# Interface substitutions in an antibody Fv against a bacterial urease-associated protein

The starting design is an antibody Fv modelled against a bacterial urease-associated protein. All structures and binding outcomes described here are computed, not measured.

Target sequence: MALELRPNCEGCDKDLPPAATDAMICSYECTWCSACVDRLRNVCPNCGGGFVPRPIRPATEWRPGLSVAQRPASTRRVHMSFSWVQAQELSAALAGIDPAAR

Starting design: VH: QVQLVQSGAEVKKPGASVKVSCKASGYTFTGYEMNWVRQATGQGLEWMGGMMVGVGIPGYAQKFQGRVTMTTNTAISTAYMELSSLRSEDTAVYYCVRPRGRFVEDEDDQDNVPWGQGTLVTVSS VL: QSVLTQPPSASGTPGQRVTISCSGSSSDGGGYVFSWYQQLPGTAPKLLIYSNNQRPSGVPDRFSGSKSGTSASLAIGGLQSEDEADYYCAASYASSDDDNVFGGGTRLTVL

Predicted structure:
Amino acid sequence: MALELRPNCEGCDKDLPPAATDAMICSYECTWCSACVDRLRNVCPNCGGGFVPRPIRPATEWRPGLSVAQRPASTRRVHMSFSWVQAQELSAALAGIDPAAR
Amino acid sequence: QVQLVQSGAEVKKPGASVKVSCKASGYTFTGYEMNWVRQATGQGLEWMGGMMVGVGIPGYAQKFQGRVTMTTNTAISTAYMELSSLRSEDTAVYYCVRPRGRFVEDEDDQDNVPWGQGTLVTVSS
Amino acid sequence: QSVLTQPPSASGTPGQRVTISCSGSSSDGGGYVFSWYQQLPGTAPKLLIYSNNQRPSGVPDRFSGSKSGTSASLAIGGLQSEDEADYYCAASYASSDDDNVFGGGTRLTVL
């Protein structure tokens, strides 16, 4: 399956359209803006792993059939269902551990 | 069928504690959070706190900090809310509530937010 | 601590469109994520709207939500007698000190 481009940051609800350069993803494709990832200290509160910048899906169809228009972003908005205090408690437990060692 | 089945009604005296259980079935218990909400008779809804079930991290509303403890037993898919130092104003129906799913392949289950049936706790002398 | 203010009551006749407001504090920087719940008499609440304006599966499209700054609105089009219920907005946001909060509720009467 192709990477699902999600429309928003789970923490602050910031729009993260396909061209956004500040979208970050974890290995389960949870999507957060870079400011919220900094606040999480690079600990995904849903899986405990780290984040990487989300790849850009081009608007221009440089190769046939491959563009945002051909493979559109999801419209399903997702928000954290726990508090920032809970997320930051997990961050405090894990941030000192290299993601590869978690 | 996703179900949240709570323990039965309780009558308590001021100063006592109550522990309400919420048994989940029909889904992967550790894949979701579990929240607790109460409603006094004729009153609105009040969020009490929640539990990040898989990692075991609770979060409590400021009003209840110090009086509430939320725990789980993942082996039996059951969440618990314990409220101590009960007062008459704690008389309410207590609900467990599971938030929307994140990783569920069943789209209907993703959007579903099941509530328990409610547990009436009456605090009187 | 954030507070959500709803009118205590609203009313309409069948077929009308009714809106219910939910006002939060403007001092919070405007980052609320709103949801709406319907509570029929004698039952547990049911989710109507999440993420400001999203409908879960099974909720008719005559229910719609919107957000403007720190305020939210629930609109019910094509009002039906079974819509008579209590309606609660709820909000959460990225402040680490803020609790999740419900509004005080709005009793909708269908005349």
């Amino acid at each position: 399956m192709a990477l699902e481009l999600r429309p928003n940051c789970e923490g602050c609800d910031k729009d993260l359209p396909p061209a956004a350069t500040d979208a970050m993803i974890c290995s389960y494709e949870c999507t957060w803006c870079s400011a919220c990832v900094d606040r999480l200290r690079n600990v995904c509160p849903n899986c405990g792993g780290g984040f990487v910048p989300r790849p850009i899906r081009p608007a221009t169809e440089w190769r046939p059939g491959l563009s945002v228009a051909q493979r559109p972003a999801s419209t399903r908005r997702v928000h954290m269902s726990f508090s920032w205090v809970q997320a930051q408690e997990l961050s405090a437990a894990l941030a000192g551990i290299d993601p590869a060692a978690r | 069928q996703v179900q949240l089945v709570q323990s039965g009604a309780e009558v308590k005296k001021p100063g006592a504690s109550v522990k309400v259980s919420c048994k989940a079935s029909g889904y992967t218990f550790t894949g979701y959070e579990m929240n607790w909400v109460r409603q006094a008779t004729g009153q609105g809804l009040e969020w009490m706190g929640g539990m990040m079930v898989g990692v075991g991290i609770p979060g409590y509303a400021q009003k209840f900090q110090g009086r509430v403890t939320m725990t789980t037993n993942t082996a039996i898919s059951t969440a618990y809310m314990e409220l101590s130092s009960l007062r008459s104003e704690d008389t309410a129906v207590y609900y467990c509530v599971r938030p929307r799913g994140r990783f569920v392949e069943d789209e209907d289950d993703q959007d579903n937010v099941p509530w328990g049936q409610g547990t009436l706790v009456t605090v009187s002398s | 601590q954030s507070v959500l203010t709803q009118p205590p009551s609203a009313s309409g006749t069948p077929g009308q469109r009714v809106t219910i407001s939910c006002s939060g504090s403007s001092s919070d920087g405007g980052g609320y994520v709103f949801s709406w719940y319907q509570q029929l008499p004698g039952t547990a609440p049911k989710l109507l709207i999440y993420s400001n304006n999203q409908r879960p599966s099974g909720v008719p499209d005559r229910f719609s939500g919107s957000k403007s700054g720190t305020s939210a609105s629930l609109a019910i089009g094509g009002l039906q007698s079974e819509d008579e219920a209590d309606y609660y907005c709820a909000a959460s946001y990225a402040s680490s000190d803020d609790d999740n909060v419900f509004g005080g509720g709005t009793r909708l009467t269908v005349l």

Numbering is sequential along each chain. Binder residues carry the prefix VH or VL, and unprefixed residues belong to the target.

CDR-H2 lies against the helix bearing Gln86, Glu89 and Leu90, while VH Glu33 meets the preceding loop at Ser81 and Phe82. CDR-H3 reaches Glu10, Tyr28, Cys30 and Arg76. The light chain covers Asp13, Arg77 and His79, and its CDR-L3 backbone hydrogen-bonds to Arg39 and Trp84. Each step is compared with the parent sequence, the best design up to that point.

## Step 1: VL Q54M

VL Gln54, in CDR-L2, packs against Arg77. With methionine in its place, predicted binding is reduced. VL Met54 finds no stable partner, and VH Gln110 loses its packing on Arg76. A polar amide probably suits this charged loop better than a hydrophobic side chain.

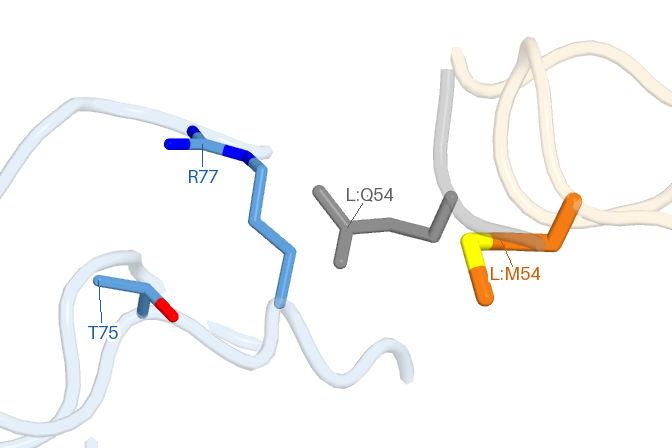
VL Q54M near Thr75 and Arg77, with the old side chain gray, the new one orange and target residues blue. Dashes in these pictures mark polar contacts in a single prediction; the text counts only contacts that most of the models share.

## Step 2: VL V33I

VL Val33, in CDR-L1, rests on Asp13 and His79. Lengthening it to isoleucine leaves predicted binding essentially unchanged. VL Ile33 retains only His79, and the pose shifts: VH Trp47 gains Ser83, while CDR-H2 loses backbone hydrogen bonds to Gln86. Gains and losses appear to cancel, and valine stays.

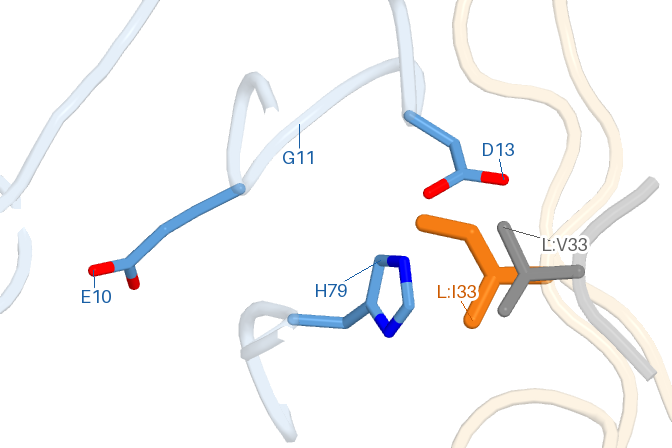
VL V33I with Glu10, Gly11, Asp13 and His79.

## Step 3: VL N52H

VL Asn52, in CDR-L2, hydrogen-bonds to Asp13. The histidine variant comes out ahead in the prediction and becomes the parent sequence. VL His52 keeps the bond and also packs on Asp13, while VL Tyr50 gains a hydrogen bond to Arg76. The imidazole ring likely helps by adding contact surface while still donating to the carboxylate.

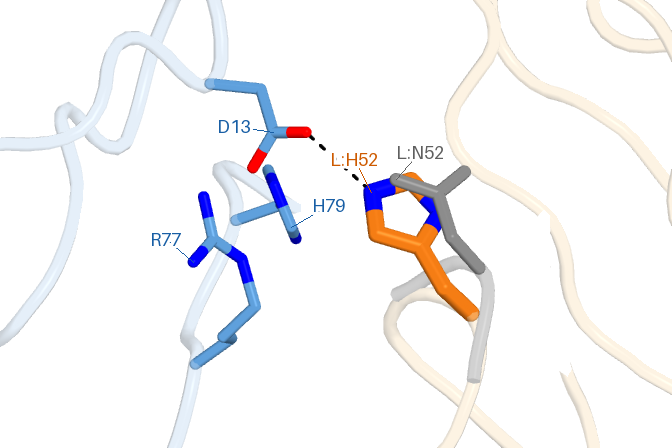
VL N52H with Asp13, Arg77 and His79.

## Step 4: VL S92I

VL Ser92, in CDR-L3, has no persistent target contact. Predicted binding is about the same with isoleucine, so the substitution is not kept. VL Ile92 only grazes Met80, Phe82 and Trp84, apparently too lightly to benefit from their hydrophobic surfaces.

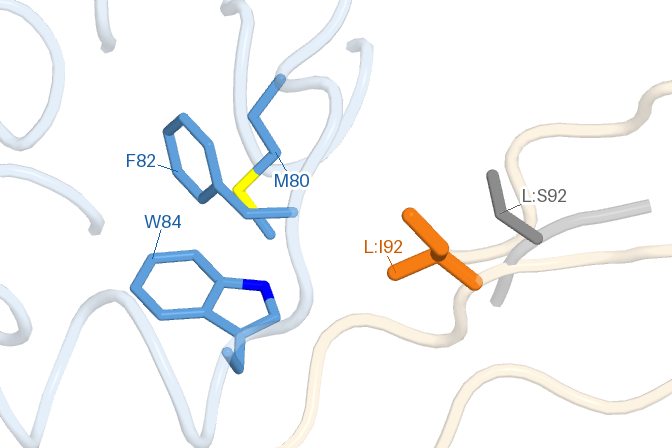
VL S92I with Met80, Phe82 and Trp84.

## Step 5: VH I57Y

VH Ile57, in CDR-H2, packs along Gln86, Glu89 and Leu90 and forms a backbone hydrogen bond to Gln86. Tyrosine here greatly reduces predicted binding. VH Tyr57 keeps only Glu89, and the salt bridge from VH Arg102 to Glu10 also disappears. The large ring probably cannot settle against the helix as isoleucine does.

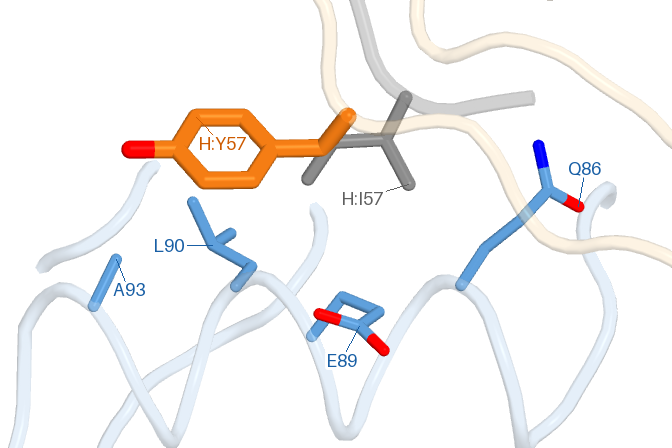
VH I57Y with Gln86, Glu89, Leu90 and Ala93.

## Step 6: VH G59L

VH Gly59, also in CDR-H2, just brushes Gln86. The leucine variant falls far behind in the prediction. No reliable pose emerges, so contacts cannot explain the loss, although this position may lack room for a bulky side chain.

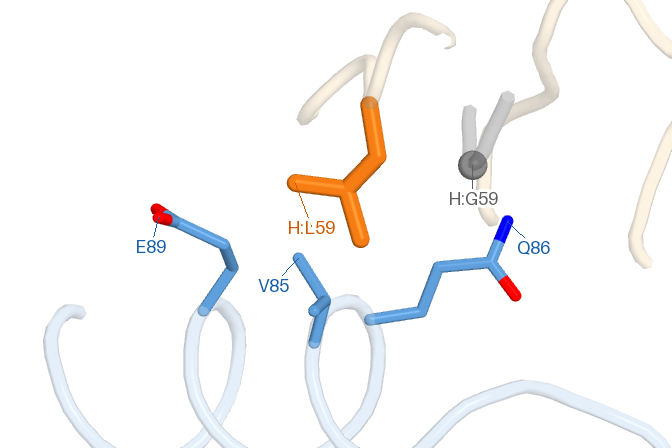
VH G59L with Val85, Gln86 and Glu89.

## Step 7: VL H52W

VL His52 both hydrogen-bonds to Asp13 and packs on it. Predicted binding is reduced when tryptophan replaces it. VL Trp52 packs without the hydrogen bond, and VL Tyr50 loses its bond to Arg76. Together with asparagine, this suggests that the position rewards packing provided the polar contact survives.

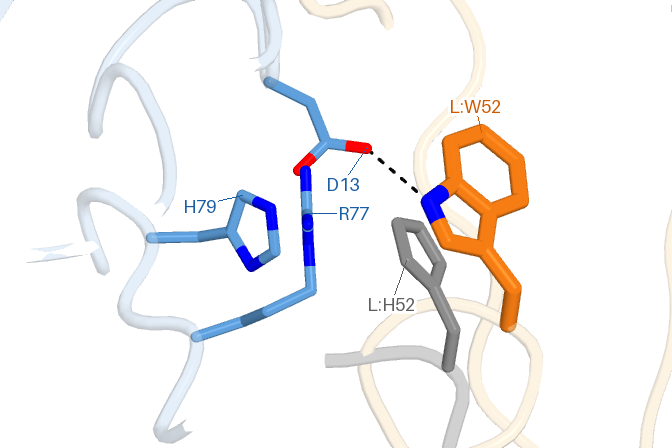
VL H52W with Asp13, Arg77 and His79.

## Step 8: VH F103I

VH Phe103, in CDR-H3, lies on Tyr28, Cys30 and Asn46. Isoleucine makes little difference to predicted binding, and phenylalanine is retained. VH Ile103 gives up Cys30 but keeps the others, so an aromatic ring seems dispensable on this patch.

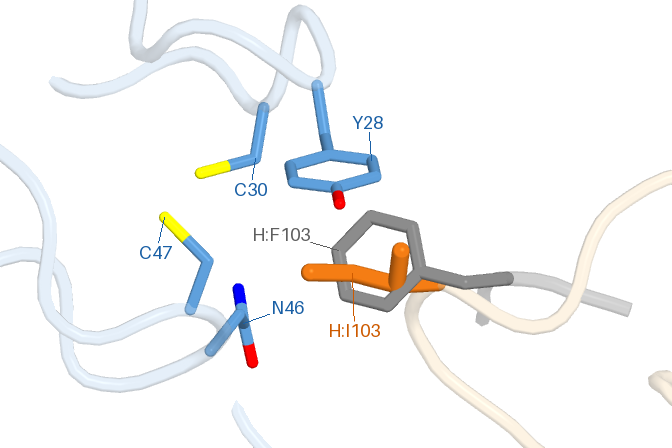
VH F103I with Tyr28, Cys30, Asn46 and Cys47.

## Step 9: VH G50P, VH F103K, VL V33Y and VL S51Y

VH Gly50 sits at the edge of Gln86, VH Phe103 covers the Tyr28 patch, VL Val33 packs on His79, and VL Ser51 hydrogen-bonds to His79 and the Arg77 backbone. Together, the substitutions sharply reduce predicted binding, and the complex cannot be modelled with confidence. The tyrosines may crowd His79, proline may strain CDR-H2, and lysine puts charge on a packing site, but these effects cannot be separated.

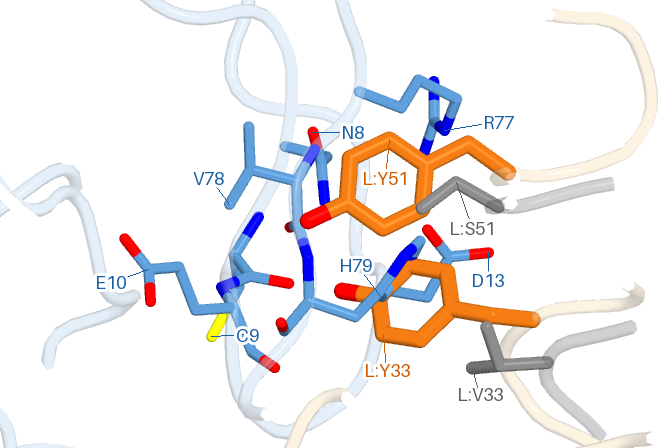
VL S51Y and VL V33Y laid onto the parent pose, with Glu10, Asp13, Arg77 and His79 among the residues drawn.

## Step 10: VH I57T

Threonine replaces VH Ile57, which spans Gln86, Glu89 and Leu90. This variant comes out far behind in the prediction, with no dependable pose. Threonine keeps the β-branch but is shorter and polar. Taken with tyrosine, it suggests a need for a closely fitting hydrophobic side chain.

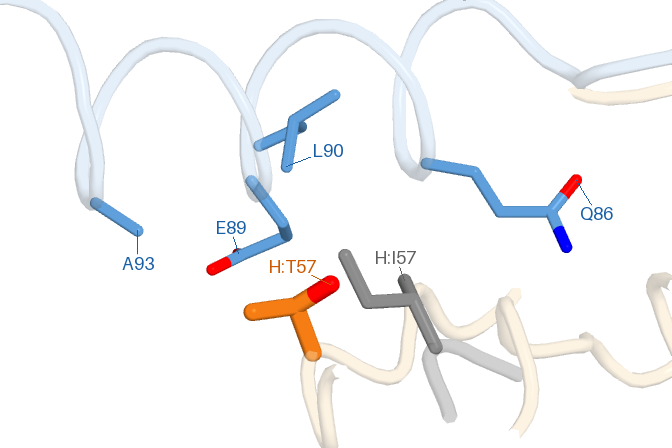
VH I57T with Gln86, Glu89, Leu90 and Ala93.

## Step 11: VH V55N, G59L, R100Y and F103I

VH Val55 and VH Gly59 lightly touch Leu90 and Gln86, respectively. VH Arg100 sits near the like-charged Arg76, and VH Phe103 covers the Tyr28 patch. Predicted binding is greatly reduced for the combination, and its placement is uncertain. VH G59L did similar harm alone and could account for this, whereas VH F103I alone was neutral. The effects of the other substitutions remain unknown.

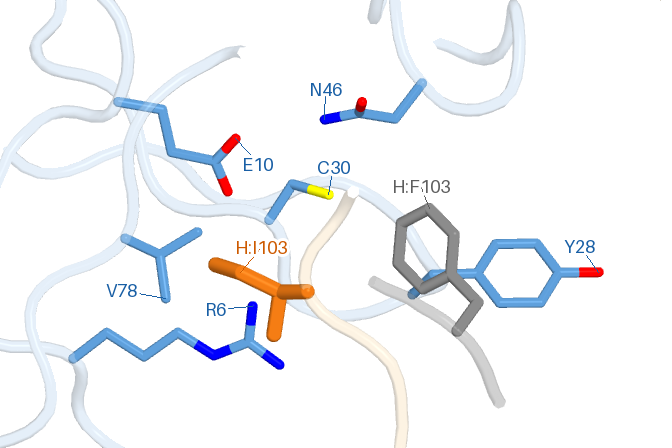
VH F103I laid onto the parent pose, with Arg6, Glu10, Tyr28, Cys30, Asn46 and Val78.

## Step 12: VH I57L

Leucine, an isomer of VH Ile57, takes its place against Gln86, Glu89 and Leu90. Predicted binding is reduced, though less than with tyrosine or threonine. VH Leu57 holds Glu89 and Leu90 but loses Gln86, and VH Glu33 switches its hydrogen bond from Ser81 to Gln86. Branching pattern thus seems to matter along with size and hydrophobicity.

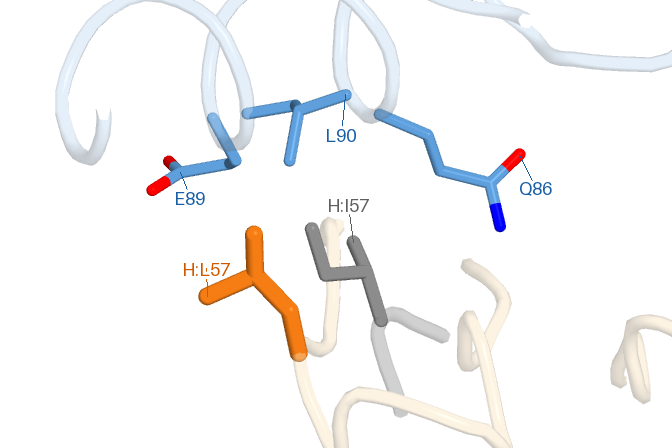
VH I57L with Gln86, Glu89 and Leu90.

## Step 13: VH E33S, M51Q, M52V and P99Y

VH Glu33 hydrogen-bonds to Ser81 and packs on it and Phe82, while VH Met52 packs on Phe82 and Gln86. VH Met51 skims Gln86, and VH Pro99 skims Ser81. The variant lands far behind in the prediction and yields no trustworthy pose. Shortening VH Glu33 and VH Met52 may strip the packing around Phe82, but no substitution can be singled out.

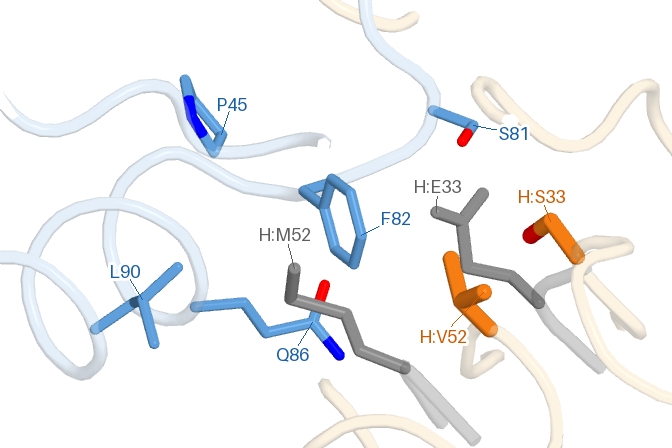
VH M52V and VH E33S with Pro45, Ser81, Phe82, Gln86 and Leu90.

## Step 14: VH M52F, VH P58A, VL S92I and VL A94D

VH Met52 packs on Phe82 and Gln86, and VH Pro58 lies marginally against Gln86. VL Ser92 has no stable contact, and the VL Ala94 backbone hydrogen-bonds to Trp84. Predicted binding is improved, and all four substitutions enter the parent sequence.

In a shifted pose, VH Phe52 extends its packing to Ala87 and Leu90, while VH Ala58 grazes Glu89 and VH Ile57 releases Gln86. VL Ile92 now packs on Met80. VL Asp94 packs on Cys12 and Trp84, with a backbone hydrogen bond to Arg39. Broader hydrophobic contact plausibly contributes, but the credit belongs to the group, and VL S92I alone was neutral.

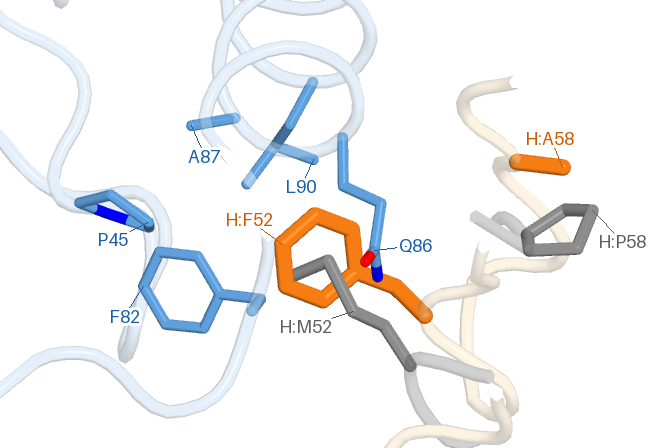
VH M52F and VH P58A with Pro45, Phe82, Gln86, Ala87 and Leu90.

## Step 15: VL V33I

In the current parent sequence, VL Val33 packs on His79. With isoleucine, the design comes out ahead in the prediction, and the substitution is kept. VL Ile33 reaches Gly11 and Met80 as well as His79, and VL His52 gains packing on His79. The same substitution was neutral in step 2, so the intervening changes probably bring its extra carbon within reach of useful surface.

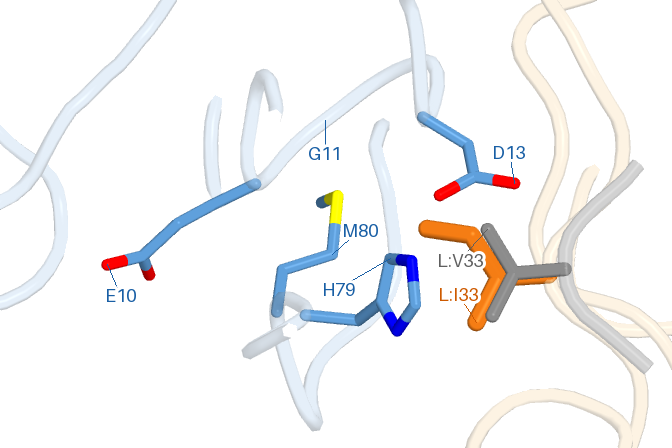
VL V33I with Glu10, Gly11, Asp13, His79 and Met80.

## Final design

The best design carries VH M52F and P58A with VL V33I, N52H, S92I and A94D. Its predicted binding is greatly improved over the start, and its interface is modelled with confidence.

Final sequence: VH: QVQLVQSGAEVKKPGASVKVSCKASGYTFTGYEMNWVRQATGQGLEWMGGMFVGVGIAGYAQKFQGRVTMTTNTAISTAYMELSSLRSEDTAVYYCVRPRGRFVEDEDDQDNVPWGQGTLVTVSS VL: QSVLTQPPSASGTPGQRVTISCSGSSSDGGGYIFSWYQQLPGTAPKLLIYSHNQRPSGVPDRFSGSKSGTSASLAIGGLQSEDEADYYCAAIYDSSDDDNVFGGGTRLTVL

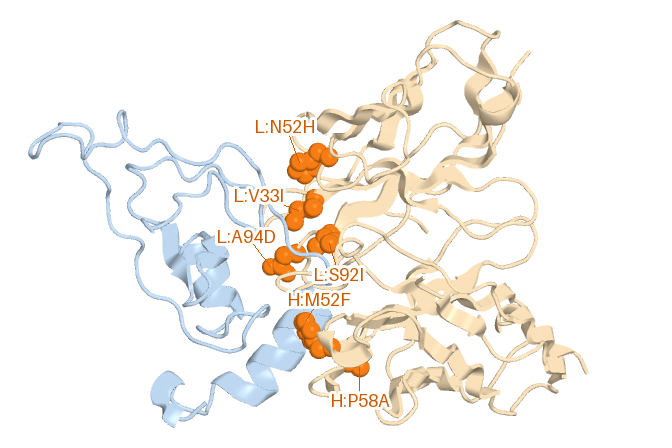
The final complex, with the target pale blue, the binder pale orange and side chains that differ from the start as orange spheres.

## What the target asks of a binder

The predictions favor hydrophobic coverage from His79 through Leu90. On the helix, isoleucine is preferred at VH 57 over every replacement tried, and the final model adds VH Phe52 across Phe82 and Leu90 and framework VH Trp47 on Ser83 and Val85. On the preceding loop, VL Ile33 and VL Ile92 meet Met80, though their value appears to depend on the surrounding sequence. Either phenylalanine or isoleucine serves at VH 103, against Tyr28.

Polar partners complete the modelled interface. Asp13 favors histidine at VL 52, which both hydrogen-bonds and packs, and it also forms a salt bridge with VL Lys67. VH Arg102 pairs with Glu10, VL Asp94 pairs with Arg39, and the small VL Ser51 hydrogen-bonds to His79.

The predictions disfavor leucine in place of VH Gly59, a bulkier, polar or differently branched side chain at VH 57, and substitutions that sacrifice the hydrogen bond at VL 52 or the amide at VL 54.